Editing a nanobody against the methyltransferase RsmD

The starting design was a 126-residue nanobody (VHH) set against a patch of strands and loops on its target, the 16S rRNA (guanine(966)-N(2))-methyltransferase RsmD of Mycoplasmopsis synoviae. All structures and binding outcomes here were computed, not measured. Residues are numbered sequentially along each chain, not by an antibody scheme.

Target sequence: MLRVIAGKYRNRKVNQPSKETTRSTIEKIREAIFSSIAFKLPDKSFLDLFSGSGIWSIEASSRGASQVVGIEKDRKAYKIILENINSIKIDNISIKNIDAMEFIKNNTMVFDFIFIDPPFIRYDYINDSLKFIQENKSLNEDGEIILHTDDYRQVVVPEKLKIYKEKRYGKKFIYFIVWK

Starting nanobody: QVQLVESGGGLVQAGGSLRLSCAASGRTRRIRAMGWFRQAPGKEREIVGAIYWIVGIAYYADSVRGRVTISRDYAQNTVYLQMNSLKPEDTAVYYCAAFRGGASKELHEAESYDYWGQGTQVTVSS

Here is the predicted structure of the unmutated complex.
Amino acid sequence: MLRVIAGKYRNRKVNQPSKETTRSTIEKIREAIFSSIAFKLPDKSFLDLFSGSGIWSIEASSRGASQVVGIEKDRKAYKIILENINSIKIDNISIKNIDAMEFIKNNTMVFDFIFIDPPFIRYDYINDSLKFIQENKSLNEDGEIILHTDDYRQVVVPEKLKIYKEKRYGKKFIYFIVWK
Amino acid sequence: QVQLVESGGGLVQAGGSLRLSCAASGRTRRIRAMGWFRQAPGKEREIVGAIYWIVGIAYYADSVRGRVTISRDYAQNTVYLQMNSLKPEDTAVYYCAAFRGGASKELHEAESYDYWGQGTQVTVSS
């Protein structure tokens, strides 16, 4: 079971689709990311492209994001996310049961923050997502993409985007990506 | 610099249905929600409902719950108000409004909305 670290829903518990998650590492990375954007996040939109447990969506809402969209392909995980949102009584998250790559490829919405943390080894999902975000202008002019990966060498940043900040936690890398 | 244009108003018999549209243009990227308000003769403007622009989640006033549906087409910058089982009490000028958010702003408060349409008349005959 995961917990919300800070904000409106601090310490609320979040059920996860799998019990094999290492809680302390995930919490450290989540705190690092949200601390880095704490000043910017209030009243902003947030896309959780590979939602998984929904904890990133819920944390973003808890910390003042005004609107959160989460994408989760797996129907069982999707239902668990909906149950957690309903239990906490969160009113500003929309979870879509759709393939993340189909969503971002066809997306016409513009987000202030886009979080990318795909399944392990799917570096193609990282690179294709960045490409579609650039092509479709899915990121607001002042927006940021937050990328979590275990192998930075696999990441190809498209021409119009740039990494402006990075954080490292062991073998985990977090990149903050903006328009040039 | 957002312009809002309502359409779809008119005369309808009690028990009928009507669908209002509101097209937004200009600098719409900062809109967080779109609201529908109404004002009957001699009364204050009151909320009918609102919809969050990105997530598409709607809020409804208790007086209309179950009889109205708010939806939006993000790509067309348009919000809709579907009204069913209309009553003479629903007769009013209906306004579309845009909400940018901010401190101390609330979706149900007309004063919290930044841009307004000119309104469209809905008349429900008995």

The binder's second complementarity-determining region (CDR2) gathered around target Q67. Binder Y52, I54 and V55 lay against it, the latter two also forming backbone hydrogen bonds to it. Nearby, I54 met target M109 and F111, V55 met target S94, and I57 met target N92. In CDR1, R32 made a salt bridge with target D112 and hydrogen bonds to D43 and Q67. Framework Y74 rested on target M109 and bonded to the backbone of V110. Each new design was built from, and compared with, the best so far, called the reference.

The first design changed Y to L at position 52, in CDR2. It was a better predicted binder and became the reference. The tyrosine had lain against target Q67, and leucine kept that contact while adding one with N92. The smaller, branched side chain may have fitted this polar surface more easily than a rigid ring.

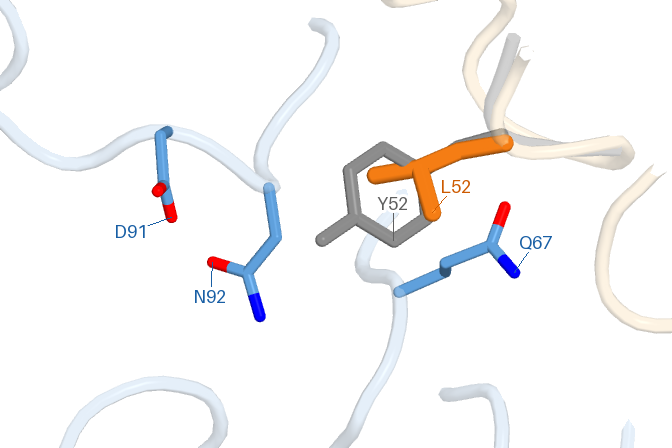
Y to L at position 52, with the old side chain in gray, the new one in orange, and target Q67, D91 and N92 in blue. The close-ups each come from a single predicted structure, whose polar contacts are dashed; the text goes by what most predictions agree on, which may be fewer bonds.

The second design combined three CDR3 edits: F to G at position 99, G to S at position 101 and A to L at position 103. It ranked far better, and all three were carried forward. A103 had only grazed target D43, whereas L103 packed against it and formed a backbone hydrogen bond. Binder S101 and the unedited G102 also gained hydrogen bonds to D43, while position 99 made no lasting contact before or after. In CDR2, V55 gained target V68 and L52 lost target N92. A carboxylate readily accepts hydrogen bonds from hydroxyls and backbone amides, so the new hold on D43 probably explained the gain, though no single edit could be credited.

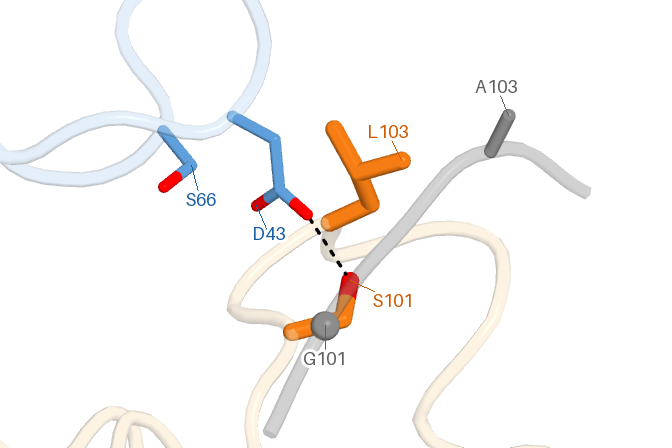
A to L at position 103 and G to S at position 101 near target D43 and S66, with the old binder laid onto the new pose.

Next came I to K at position 57 with E to K at position 106. The predicted effect was positive, and both joined the reference. Binder K57 gave up the isoleucine's packing against target N92 and only brushed D91, and position 106 had no stable contact in either form. Elsewhere, binder R29 gained a hydrogen bond to the backbone of target L139, and V55 lost target V68. These contacts offered no clear explanation, although added positive charge may have suited a site rich in acidic residues.

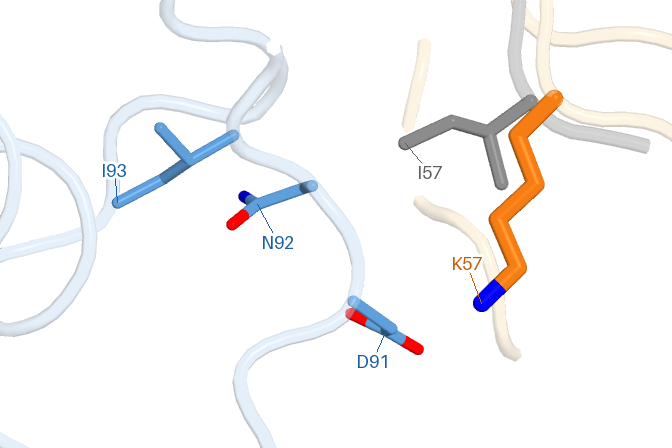
I to K at position 57 beside target D91, N92 and I93.

An edit of W to L at position 53 gave a poorer predicted binder and was dropped. W53 had made a backbone hydrogen bond to target Q67, which the leucine scarcely reached. Binder Y74 also lost its bond to target V110, though binder R32 and I54 gained contacts. The bulky tryptophan may have helped to position the CDR2 backbone.

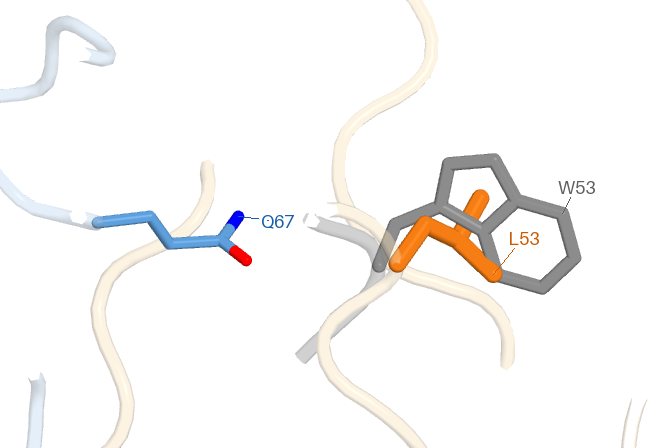
W to L at position 53 beside target Q67.

The fifth design changed G to D at position 102. It ranked far worse, so the glycine stayed. In place of a backbone hydrogen bond to target D43, the binder now held a negative charge near that acidic residue. The neighboring S101 and L103 lost contacts with D43 too, although binder R30 gained a salt bridge with target D112. The new side chain probably disturbed the loop's fit, with repulsion adding to the cost.

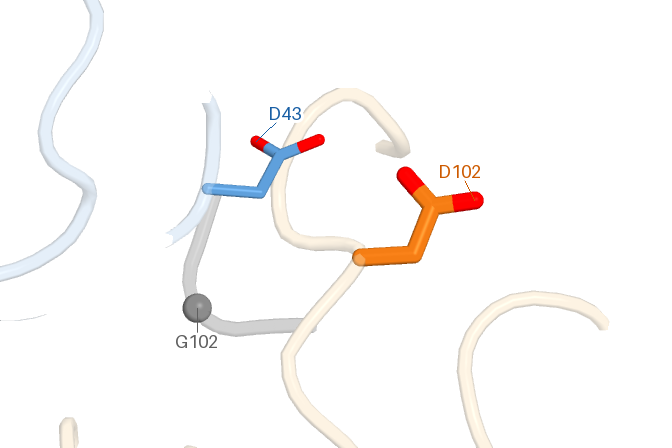
G to D at position 102 near target D43, with the old binder laid onto the new pose.

Changing G to N at position 102 was also expected to hurt greatly, and the reference stood. Asparagine resembles aspartate without the charge, yet it too lost the bond to target D43. Binder R29 let go of the target backbone at K137 and L139, and I54 left target F111, while the salt bridge from binder R30 to target D112 appeared again. Charge alone therefore seemed unable to explain this position's sensitivity.

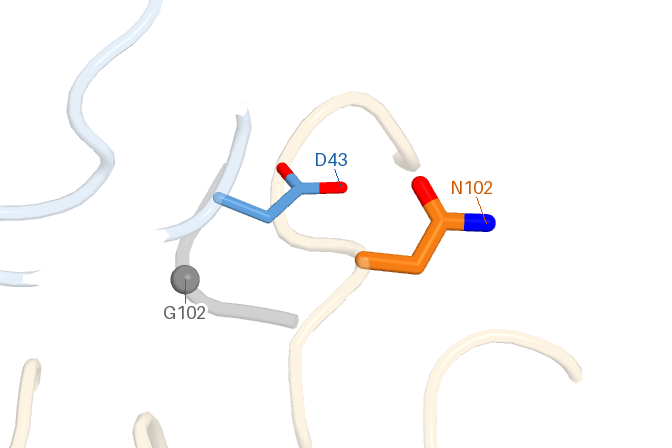
G to N at position 102 near target D43, with the old binder superimposed on the new pose.

The seventh design paired L to A at position 52 with G to T at position 102. It was a much poorer predicted binder, and neither edit was kept. Alanine hardly reached target Q67, where leucine had packed, and threonine traded the glycine's hydrogen bond for glancing contacts with target D43, S66 and Q67. Either loss could have contributed.

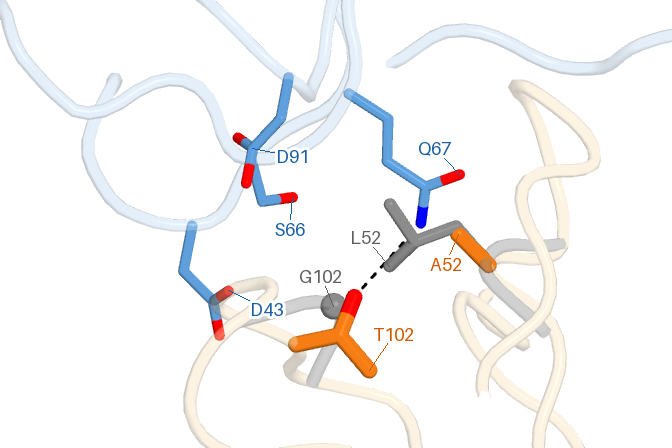
G to T at position 102 and L to A at position 52, with target D43, S66, Q67 and D91.

The eighth design made three edits: R to T at position 30, R to Y at position 32 and K to Q at position 57. Their predicted effect was strongly negative, and they were discarded. Binder R30 had formed a salt bridge with target D142, whereas T30 found no lasting partner. Y32 kept the backbone bond to target Q67 and lay against K44, but offered D112 a neutral hydrogen bond in place of a salt bridge. Position 57 still only brushed target D91, and binder R29, I54 and S101 lost contacts. Every edit removed a positive charge, a plausible cost at this acidic site, but their shares could not be separated.

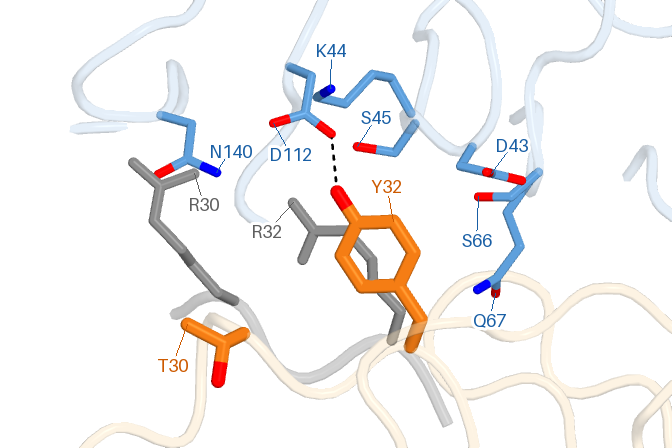
R to Y at position 32 and R to T at position 30, with target residues including D43, K44, Q67 and D112.

With I to A at position 54, the design ranked far worse and was set aside. Alanine preserved both the backbone bond and the packing at target Q67, but no longer reached F111. This isolated edit suggested that a sizeable nonpolar side chain against that aromatic ring was an important part of the interface.

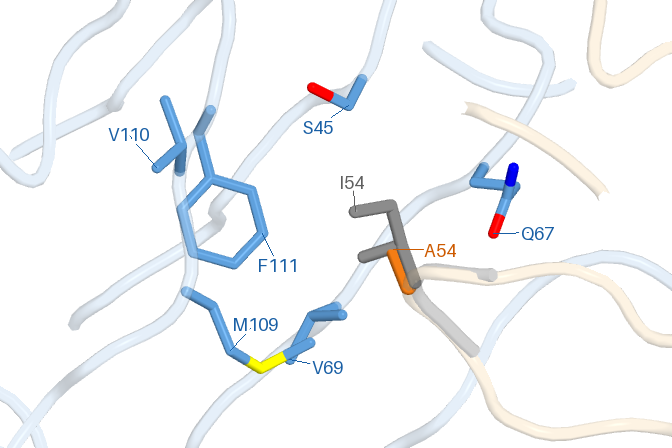
I to A at position 54, with target residues including Q67, V69, M109 and F111.

The tenth design changed G to L at position 102. The predicted effect was large and negative, leaving the reference in place. Leucine kept the backbone bond to target D43 and even added packing against S66 and Q67. However, binder I54 exchanged target F111 for M109, and binder R29 lost its bonds to target K137 and L139. Making room for a side chain here may have shifted the binder at the expense of distant contacts.

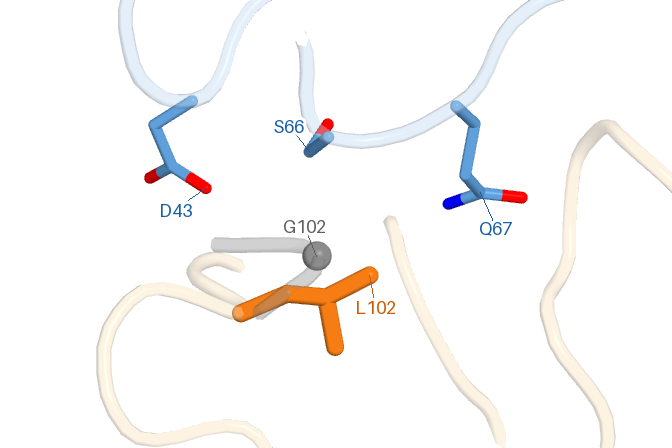
G to L at position 102 beside target D43, S66 and Q67.

An edit of Y to F at position 59 ranked about the same and was not adopted. Both rings only skimmed target D91, so the hydroxyl appeared to contribute little. Binder L52 regained target N92, while binder R29 lost its bond to target L139.

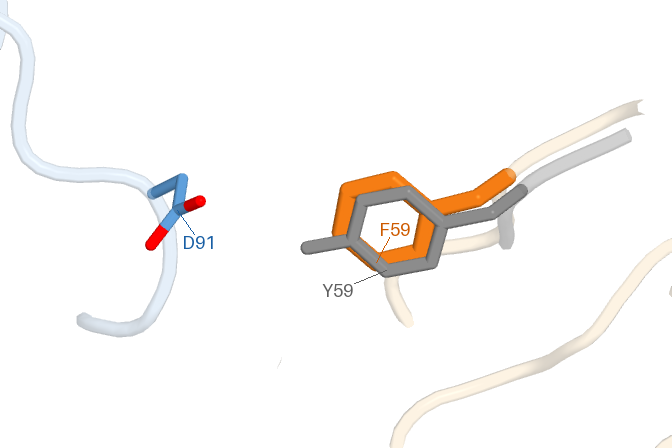
Y to F at position 59 beside target D91.

The twelfth design joined R to D at position 29 with G to R at position 102. The pair was expected to hurt badly and was not retained. R29 had lain against target V110 and bonded to the backbone of K137 and L139, but the aspartate merely grazed N140. Binder R102 made no stable contact, despite a charge opposite to that of target D43, and binder L103 lost its packing there. With both loops disturbed, neither edit could be singled out.

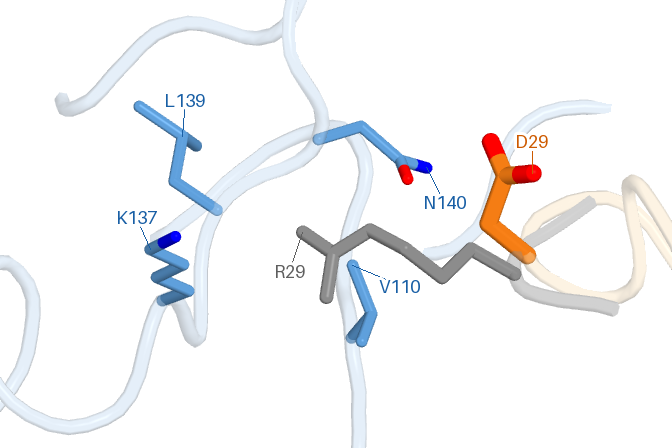
R to D at position 29, with target V110, K137, L139 and N140.

Changing R to Q at position 29 alone produced a poorer predicted binder, so arginine remained. Glutamine likewise gave up target V110, K137 and L139 for a faint touch on N140. Although it can donate hydrogen bonds, it probably lacked the reach and charge that suit arginine to backbone carbonyls.

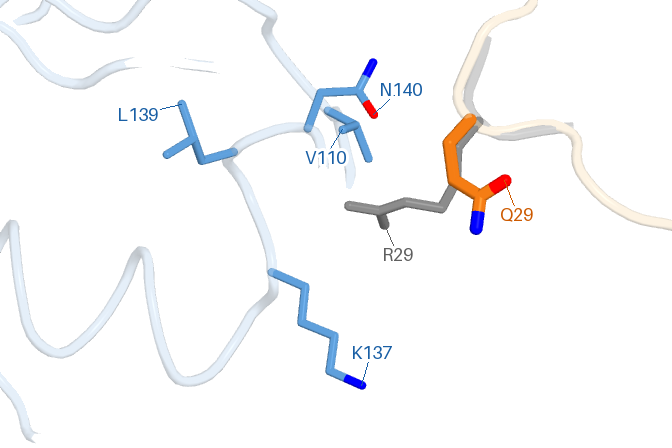
R to Q at position 29, with target V110, K137, L139 and N140.

The fourteenth design changed S to I at position 104, in CDR3. The edit was expected to help and entered the reference. Serine had hardly met target D91, whereas isoleucine packed against it. Even a charged residue offers surface for packing, and the larger side chain probably filled a gap there.

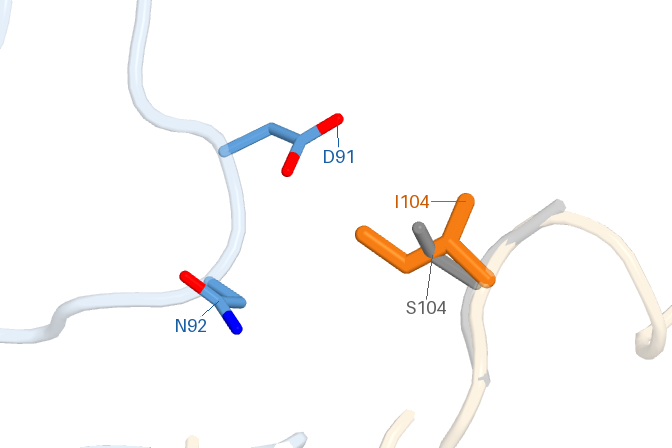
S to I at position 104 beside target D91 and N92.

The next design combined L to F at position 52 with Y to R at position 59. It ranked worse and was dropped. Phenylalanine lay against target Q67 as leucine had, and arginine only brushed target D91, forming no salt bridge. Binder I104 lost its packing on D91, which may have accounted for the decline, though either edit could have caused it.

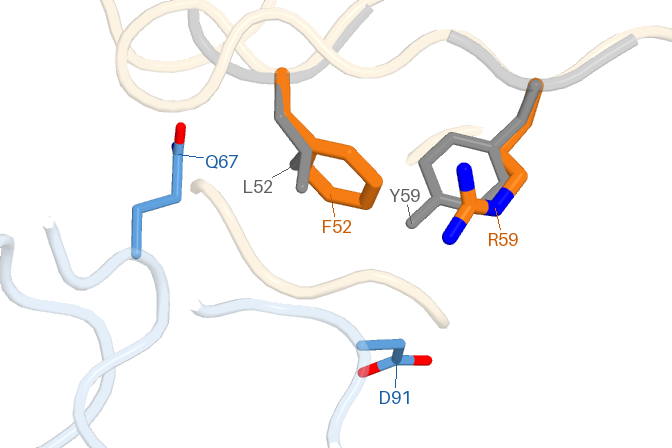
L to F at position 52 and Y to R at position 59, with target Q67 and D91.

Another design carried L to F at position 52, I to T at position 54 and Y to M at position 59. It was a far poorer predicted binder, and the reference held. Positions 52 and 54 kept their target partners, and position 59 lost only a marginal touch on target D91, so the contacts did not explain so large a drop. A smaller, polar threonine may have suited target F111 poorly, but that edit was not tested alone.

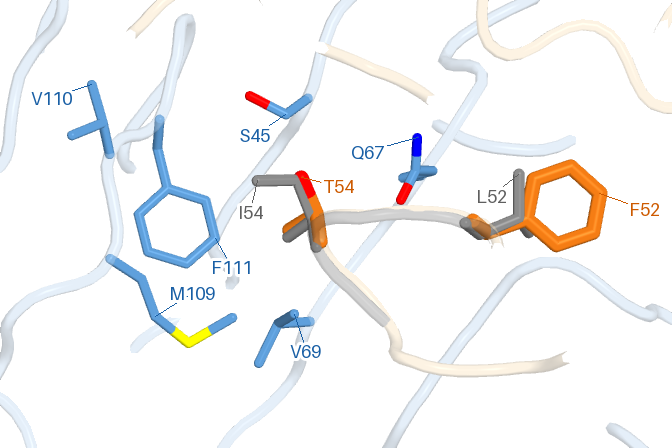
I to T at position 54 and L to F at position 52, with target residues including Q67, M109 and F111.

For V to T at position 55, the predicted effect was negative, and valine was retained. Threonine has nearly the same shape and kept the backbone bond to target Q67 and the packing against Q67 and S94. The unchanged contacts left the cause open, although partly burying a hydroxyl in place of a methyl group may have been costly.

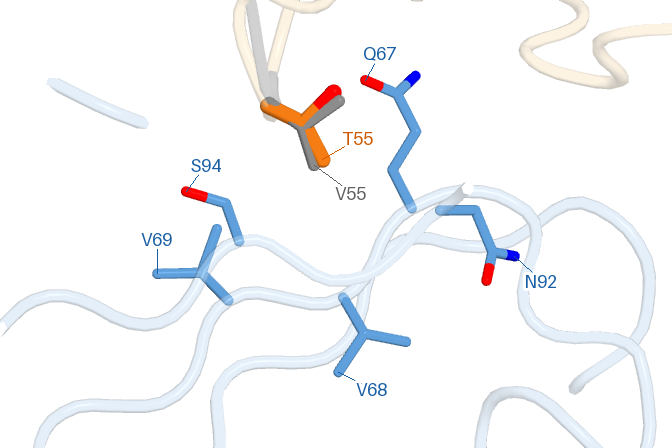
V to T at position 55, with target residues including Q67, V68 and S94.

The best design overall was the fourteenth, which ranked far better than the start and had a confidently predicted interface. It differed from the start in carrying L52, K57, G99, S101, L103, I104 and K106.

Final nanobody: QVQLVESGGGLVQAGGSLRLSCAASGRTRRIRAMGWFRQAPGKEREIVGAILWIVGKAYYADSVRGRVTISRDYAQNTVYLQMNSLKPEDTAVYYCAAGRSGLIKKLHEAESYDYWGQGTQVTVSS

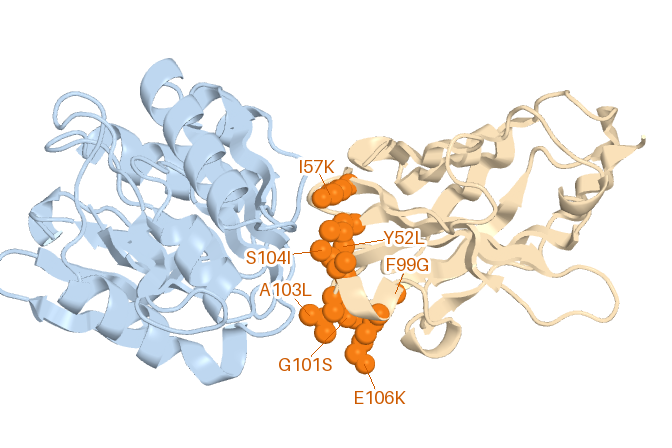
The whole final complex, with the target in pale blue, the binder in pale orange and the side chains that differ from the start as orange spheres.

Taken together, the predictions favored a binder that engaged this target with all three loops. In CDR2, the backbone of W53, I54 and V55 bonded to target Q67, and the preferred side chains were hydrophobic: leucine at 52, bulky tryptophan at 53, isoleucine at 54 to reach target F111, and valine at 55. In CDR1 the predictions favored long, positive side chains, with R29 at the target backbone of K137 and L139 and the acidic E141. Binder R30 and R32, edited only as part of a group, paired with target D142 and D112, while framework Y74 lay along target T108 to V110.

In CDR3, the predictions favored a small hydrogen-bond donor at 101, glycine at 102 and leucine at 103 around target D43, with isoleucine at 104 against target D91. They argued against removing the CDR1 arginines, shrinking positions 53 or 54, making position 55 polar, and adding a side chain at 102, where every design without the glycine ranked far worse.